# Fitting a Nanobody to a GNAT Acetyltransferase

A lone tryptophan sits in one strand of our target, a GNAT family acetyltransferase from Cyanophyceae. From there, the site runs along the strands, through a loop and onto a helix.

Target sequence: MQVTLASLEDLDEVSRLFDQYRVFYNQSSDLDAATKFLQERFQNQDSTVLIARDCDRVVGFTQLYPSFSSVSMKRVWILNDLFVDALYRKQGIAKLLMNAAEQSDLF

Starting nanobody: QVQLVESGGGLVQSGDSLRLSCTASGRSSDFYSMGWYRQAPGKRRELVADIYIDDYANYADSVKGRFTISRDNTKDTVYLQMNSLKPEDTAVYYCNARTPNGRENYWGKGTQVTVSS

Predicted starting complex, target first:
């Protein structure tokens, strides 16, 4: 199981999980809107997405948004979204994604 | 502002069970992990167990098979079921929660667990 930085090549797989994430939080499924939203994030470089893979399958993601800490007077990245494919729960994937995000130079 | 409130500690005999609970109050948050740490007199605070948003649970080796961590589906409460308690489990038990926004750690005030022989 490997965590990597997502790119536009990962858009379709991340969009599938992002749509499921939104449904989990009581939104209607809209894969086209999910894909368009994430495509804009990748193209505008205004988020960072880390993905977990089991072999060639994307099984989890986390999305970080840029922000600032006024107290530290520094750029920070906010872990805003984290979701694990329902079939891959209880395997430590959320821990893996959080650890990768925390140890990234992005923090 | 998030506050963590522990309950369930107390004085028990060796071999007994206790169940700790910890409820987050204040603003609702998506905690990506919640867990329990403990500190005995003269020792460093150590992880006992934590549970992640995907329901993955970790345990310290010293408590595996005896303790079980779980989380309420409504989401701001974590439980620690402590079975077959030993005198070496005597400590103050602290609830911990980690949030997505800013890598913040929140800590409860702690609840005392004392296990007599």
């Amino acid at each position: 199981m490997q965590v990597t930085l997502a790119s536009l090549e990962d858009l379709d797989e991340v969009s599938r999980l992002f749509d499921q994430y939104r449904v989990f939080y009581n939104q209607s499924s809209d894969l086209d809107a999910a894909t368009k939203f994430l495509q804009e994030r990748f193209q505008n470089q205004d988020s960072t997405v880390l993905i977990a893979r089991d072999c060639d399958r994307v099984v989890g993601f986390t999305q970080l948004y840029p922000s600032f800490s006024s107290v530290s007077m520094k750029r920070v990245w906010i872990l805003n979204d984290l979701f694990v494919d329902a079939l891959y729960r209880k395997q430590g994937i959320a821990k893996l994604l959080m650890n990768a995000a925390e140890q990234s130079d992005l923090f | 502002q998030v506050q963590l409130v522990e309950s369930g500690g107390g004085l028990v005999q060796s071999g007994d069970s206790l169940r700790l609970s910890c409820t987050a109050s204040g603003r609702s948050s998506d905690f990506y992990s919640m867990g329990w740490y403990r500190q005995a007199p003269g020792k460093r605070r150590e992880l006992v167990a934590d549970i992640y948003i995907d329901d993955y649970a970790n345990y310290a080796d010293s408590v595996k098979g005896r303790f079980t961590i779980s989380r309420d589906n409504t989401k701001d409460t974590v439980y620690l079921q402590m079975n077959s308690l030993k005198p070496e489990d005597t400590a103050v038990y602290y609830c911990n929660a980690r949030t997505p926004n800013g890598r913040e750690n929140y800590w409860g005030k702690g609840t005392q667990v004392t296990v007599s022989s």

The structures and binding effects here may be plausible, but all are computed, not measured. Nanobody numbering is sequential, not Kabat. Every substitution is in the binder, and each design is compared with the template, the best design so far.

## CDR1, CDR3 and the strands

Problem: Is Y32N with P100M something I'd regret ordering?

Solution: Probably; predicted binding gets worse. The template's Tyr32, in CDR1, rests against target Leu79, Leu82 and Met98 and hydrogen-bonds to the backbone of Asn80 and Leu82. Its Pro100, in CDR3, only grazes the strand. Small, polar asparagine may suit that greasy surface poorly, but the variant has no reliable pose to confirm this.

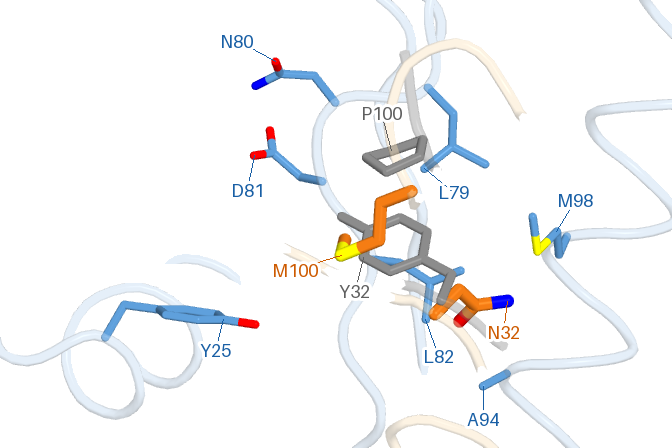
Y32N and P100M near target Leu79, Leu82 and Met98, with old side chains gray, new ones orange and target residues blue. These views use one predicted model apiece and draw its polar contacts as dashes; the text counts only contacts that most of the models share.

Problem: Suppose P100F and N101G were introduced. What would happen to binding?

Solution: It would likely improve greatly. Both original residues merely brush target Ile78 and Leu79. Now Phe100 lies against target Leu79 and Leu82, while Gly101 forms a backbone-to-backbone hydrogen bond with Leu79. Glycine may let the loop approach as the ring covers the leucines, although the effects cannot be separated. This becomes the template.

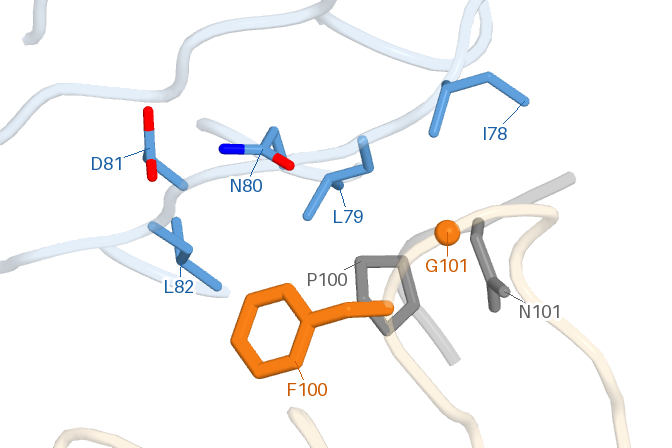
P100F and N101G beside target Ile78, Leu79 and Leu82.

## CDR2, the loop and the helix

Problem: Do I53G and D55K confer improved recognition of the target?

Solution: No, predicted recognition worsens sharply. In the template, Ile53 touches target Leu82 and Asp55 touches target Lys90. Glycine removes a hydrophobic side chain, and lysine brings like charges together. Either could hurt, but no trustworthy pose emerges.

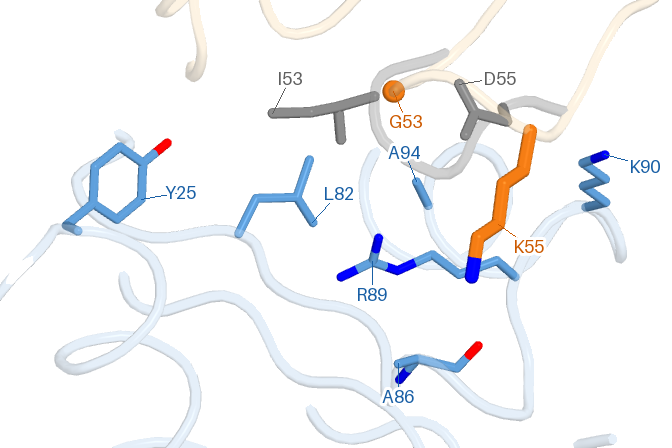
I53G and D55K, laid onto the template's pose, near target Leu82 and Lys90.

Problem: Would I53N make the binder better?

Solution: Probably not; predicted binding looks unchanged. Asn53 keeps isoleucine's contact with target Leu82 and adds a hydrogen bond to its backbone. This position apparently tolerates polarity, but the template keeps Ile53.

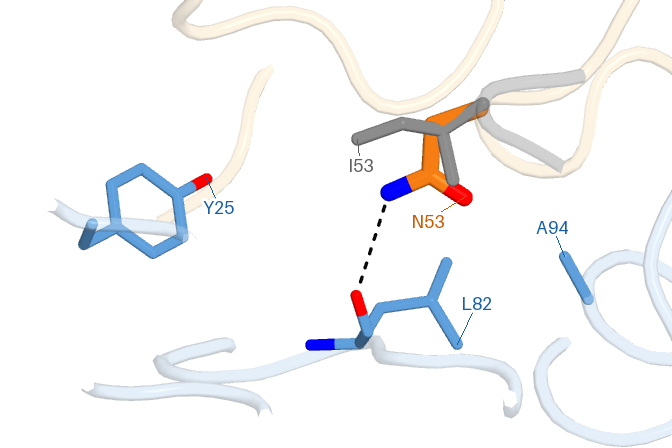
I53N beside target Leu82.

Problem: Is N58D favourable or unfavourable for binding?

Solution: Favourable, by prediction. The template's Asn58 hydrogen-bonds to Lys95 on the target helix. Aspartate, similar in size but negatively charged, turns this into a salt bridge, the likely source of the gain. Asp58 joins the template.

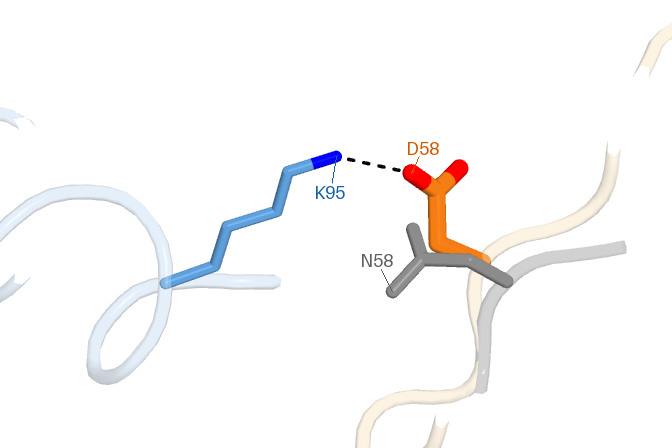
N58D facing target Lys95.

Problem: Would I regret ordering Y52Q?

Solution: Probably; predicted binding gets much worse. Tyr52 leans on target Ala94 and Lys95, whereas Gln52 reaches only the lysine. A new salt bridge from binder Asp50 to that lysine does not compensate, suggesting that the helix prefers a broad ring here.

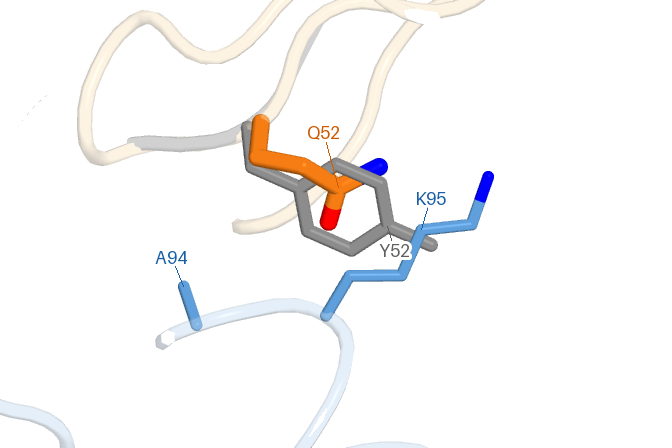
Y52Q beside target Ala94 and Lys95.

## The hydrophobic surface from strand to helix

Problem: Suppose Y32V and F100V were introduced. How would binding respond?

Solution: It would probably weaken greatly. Both original rings cover target Leu79 and Leu82. Val32 retains only target Met98, and Val100 meets target Asn80 instead of the leucines. Valine is hydrophobic, but seemingly too short for at least one of these positions.

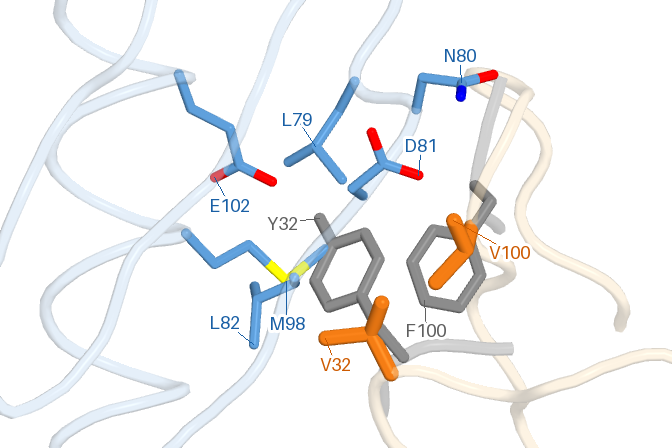
Y32V and F100V near target Leu79, Asn80, Leu82 and Met98.

Problem: Do Y52W and I53A improve recognition?

Solution: No; predicted recognition is about the same. Trp52 adds target Met98 to tyrosine's contacts, while Ala53 barely reaches target Leu82, which isoleucine sat against. A gain and a loss may be cancelling. The template stays.

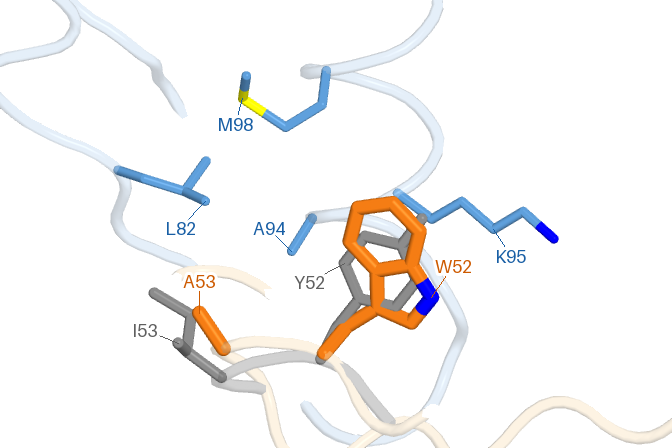
Y52W and I53A near target Leu82, Ala94, Lys95 and Met98.

Problem: Would T99I with G101F make a better binder?

Solution: Probably not; predicted binding looks far worse. Thr99 grazes target Leu79, and Ile99 makes no lasting contact. Phe101 reaches target Ile78 but gives up glycine's backbone bond to Leu79. Binder Arg103 also loses its bond to the backbone of target Trp77, so added bulk may be displacing CDR3.

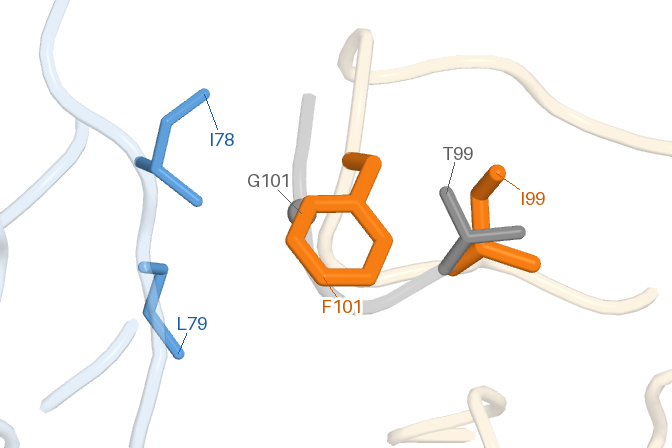
T99I and G101F beside target Ile78 and Leu79.

Problem: Is Y52W with G102F favourable or unfavourable?

Solution: It is predicted to be favourable. Trp52 again extends tyrosine's reach to target Met98. Gly102 only skims target Ile78, but Phe102 settles against both Val76 and Ile78. Each ring covers more nonpolar surface, though neither is tested alone. Both enter the template.

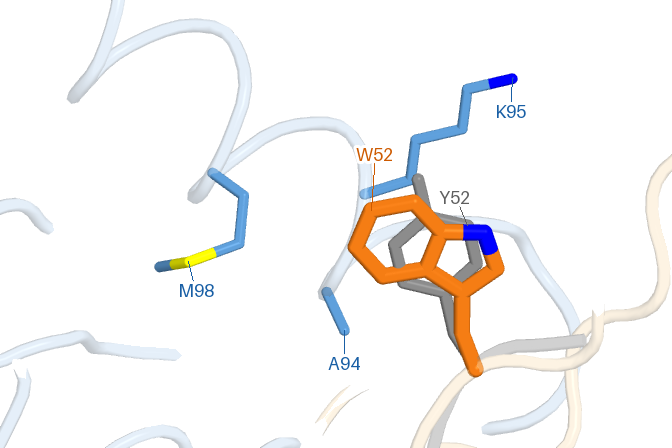
Y52W against target Ala94, Lys95 and Met98.

Problem: Are Y32M and F100Y an order I'd regret?

Solution: Probably; predicted binding gets worse. Met32 and Tyr100 touch the same target residues as their predecessors: Leu79 and Leu82, plus Met98 for Met32. The contacts do not explain the decline.

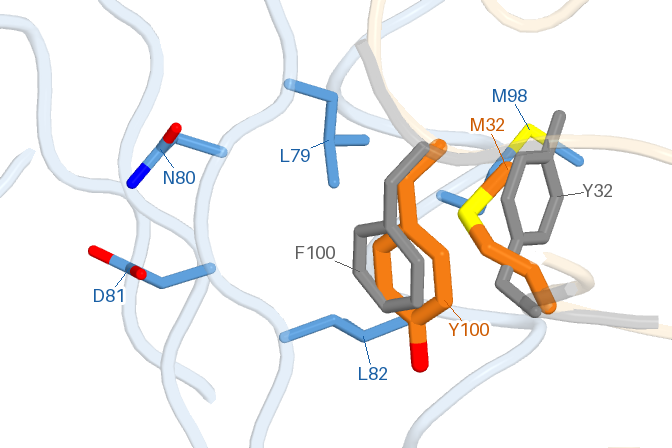
Y32M and F100Y near target Leu79, Leu82 and Met98.

## The strand edge and the target loop

Problem: Suppose F102Y were introduced. What would happen to binding?

Solution: Probably very little. Tyr102 keeps phenylalanine's contact with target Ile78 but loses Val76, which suggests that the latter is dispensable. Phe102 stays.

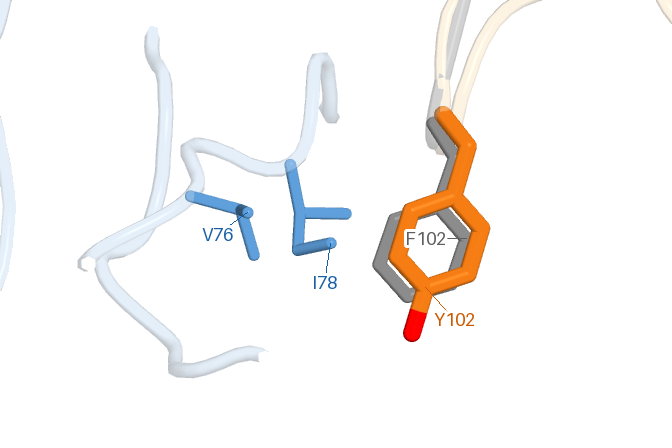
F102Y beside target Val76 and Ile78.

Problem: Do D54N and F100L confer improved recognition?

Solution: No, predicted recognition deteriorates badly. The template's Asp54 nestles among target Val84, Arg89 and Ala94 and hydrogen-bonds to the backbone of Lys90, Ile93 and Ala94. A negative charge suits the exposed backbone NH groups at the start of a helix. Asparagine removes that charge, while leucine removes Phe100's ring from target Leu79 and Leu82. With no dependable pose, the cause remains uncertain.

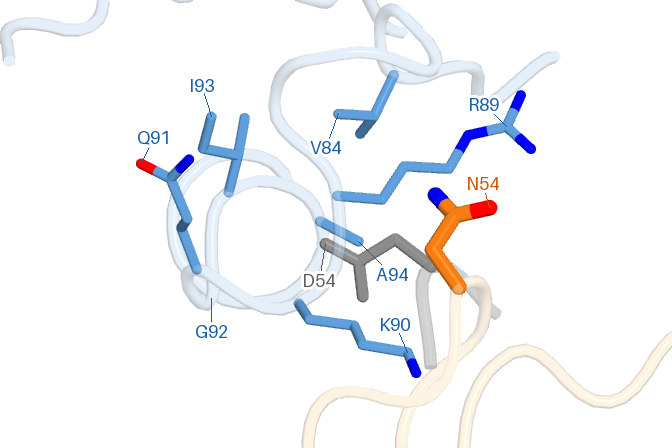
D54N near target Arg89, Lys90, Ile93 and Ala94.

Problem: Would Y32P with F102W make the binder better?

Solution: Probably not; predicted binding looks worse. Trp102 keeps phenylalanine's contacts and adds target Ser69, but Pro32 loses tyrosine's contact with target Leu79, as does binder Arg103. Uncovering that leucine may outweigh any benefit from the larger ring.

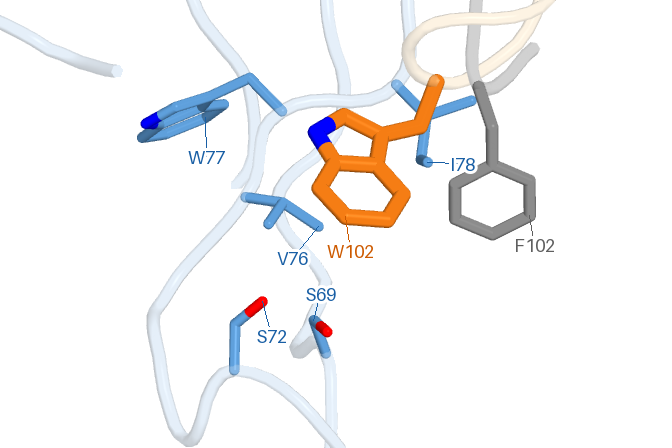
F102W near target Ser69, Val76 and Ile78.

Problem: Is Y56R favourable or unfavourable for binding?

Solution: Unfavourable, by prediction. Tyr56, in CDR2, lies along target Lys90, Gln91 and Gly92. Arg56 gains a hydrogen bond to the Lys90 backbone but loses Gln91. Its positive charge may also be unwelcome near the target's lysines.

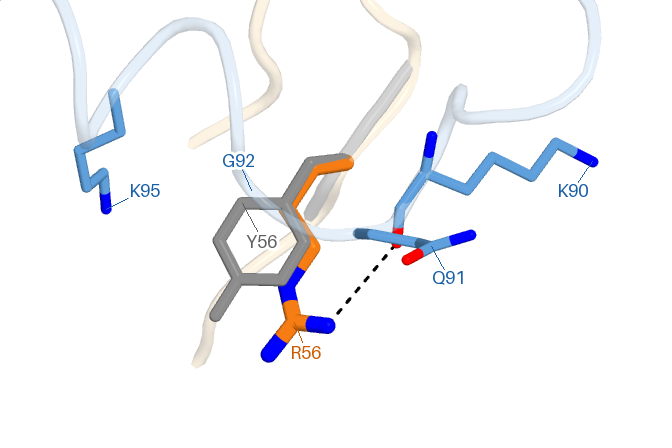
Y56R beside target Lys90, Gln91 and Gly92.

Problem: Would I regret ordering D58E with G101S?

Solution: Probably; predicted binding gets far worse. Glu58 preserves aspartate's salt bridge to target Lys95. Ser101, however, loses glycine's backbone bond to target Leu79, and binder Tyr32 slips off both target leucines. That makes G101S the likelier culprit, though it is not isolated.

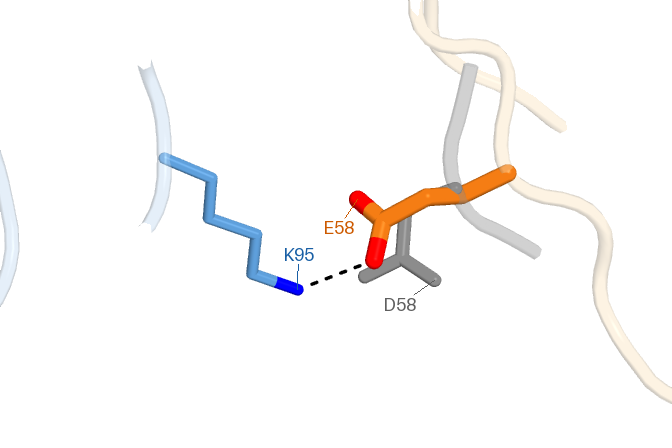
D58E facing target Lys95.

## The whole interface

The best design carries Y52W, N58D, P100F, N101G and G102F. It has a confidently modelled interface and is predicted to bind far better than the starting nanobody.

Final sequence: QVQLVESGGGLVQSGDSLRLSCTASGRSSDFYSMGWYRQAPGKRRELVADIWIDDYADYADSVKGRFTISRDNTKDTVYLQMNSLKPEDTAVYYCNARTFGFRENYWGKGTQVTVSS

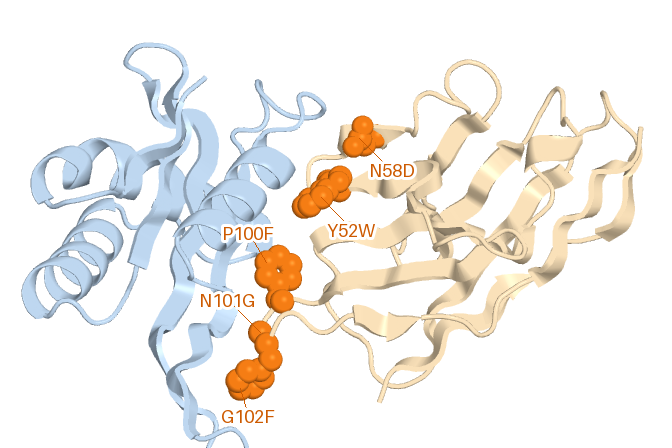
The final complex, with the target pale blue, the binder pale orange and side chains that differ from the start as orange spheres.

The predictions favor aromatic coverage of the target's hydrophobic surface: Tyr32 and Phe100 over Leu79 and Leu82, Trp52 on the helix, and phenylalanine or tyrosine at binder position 102 against Ile78. Gly101 and Arg103 bond to the strand backbone, and both designs that replace this glycine fare far worse.

In CDR2, they favor Asp54 at the start of the target helix, Tyr56 along the loop and Asp58 opposite target Lys95, while position 53 accepts isoleucine or asparagine. They discourage trading away the rings at binder positions 32, 52 and 100, or adding positive charge beside target Lys90, although much of that evidence comes from paired substitutions.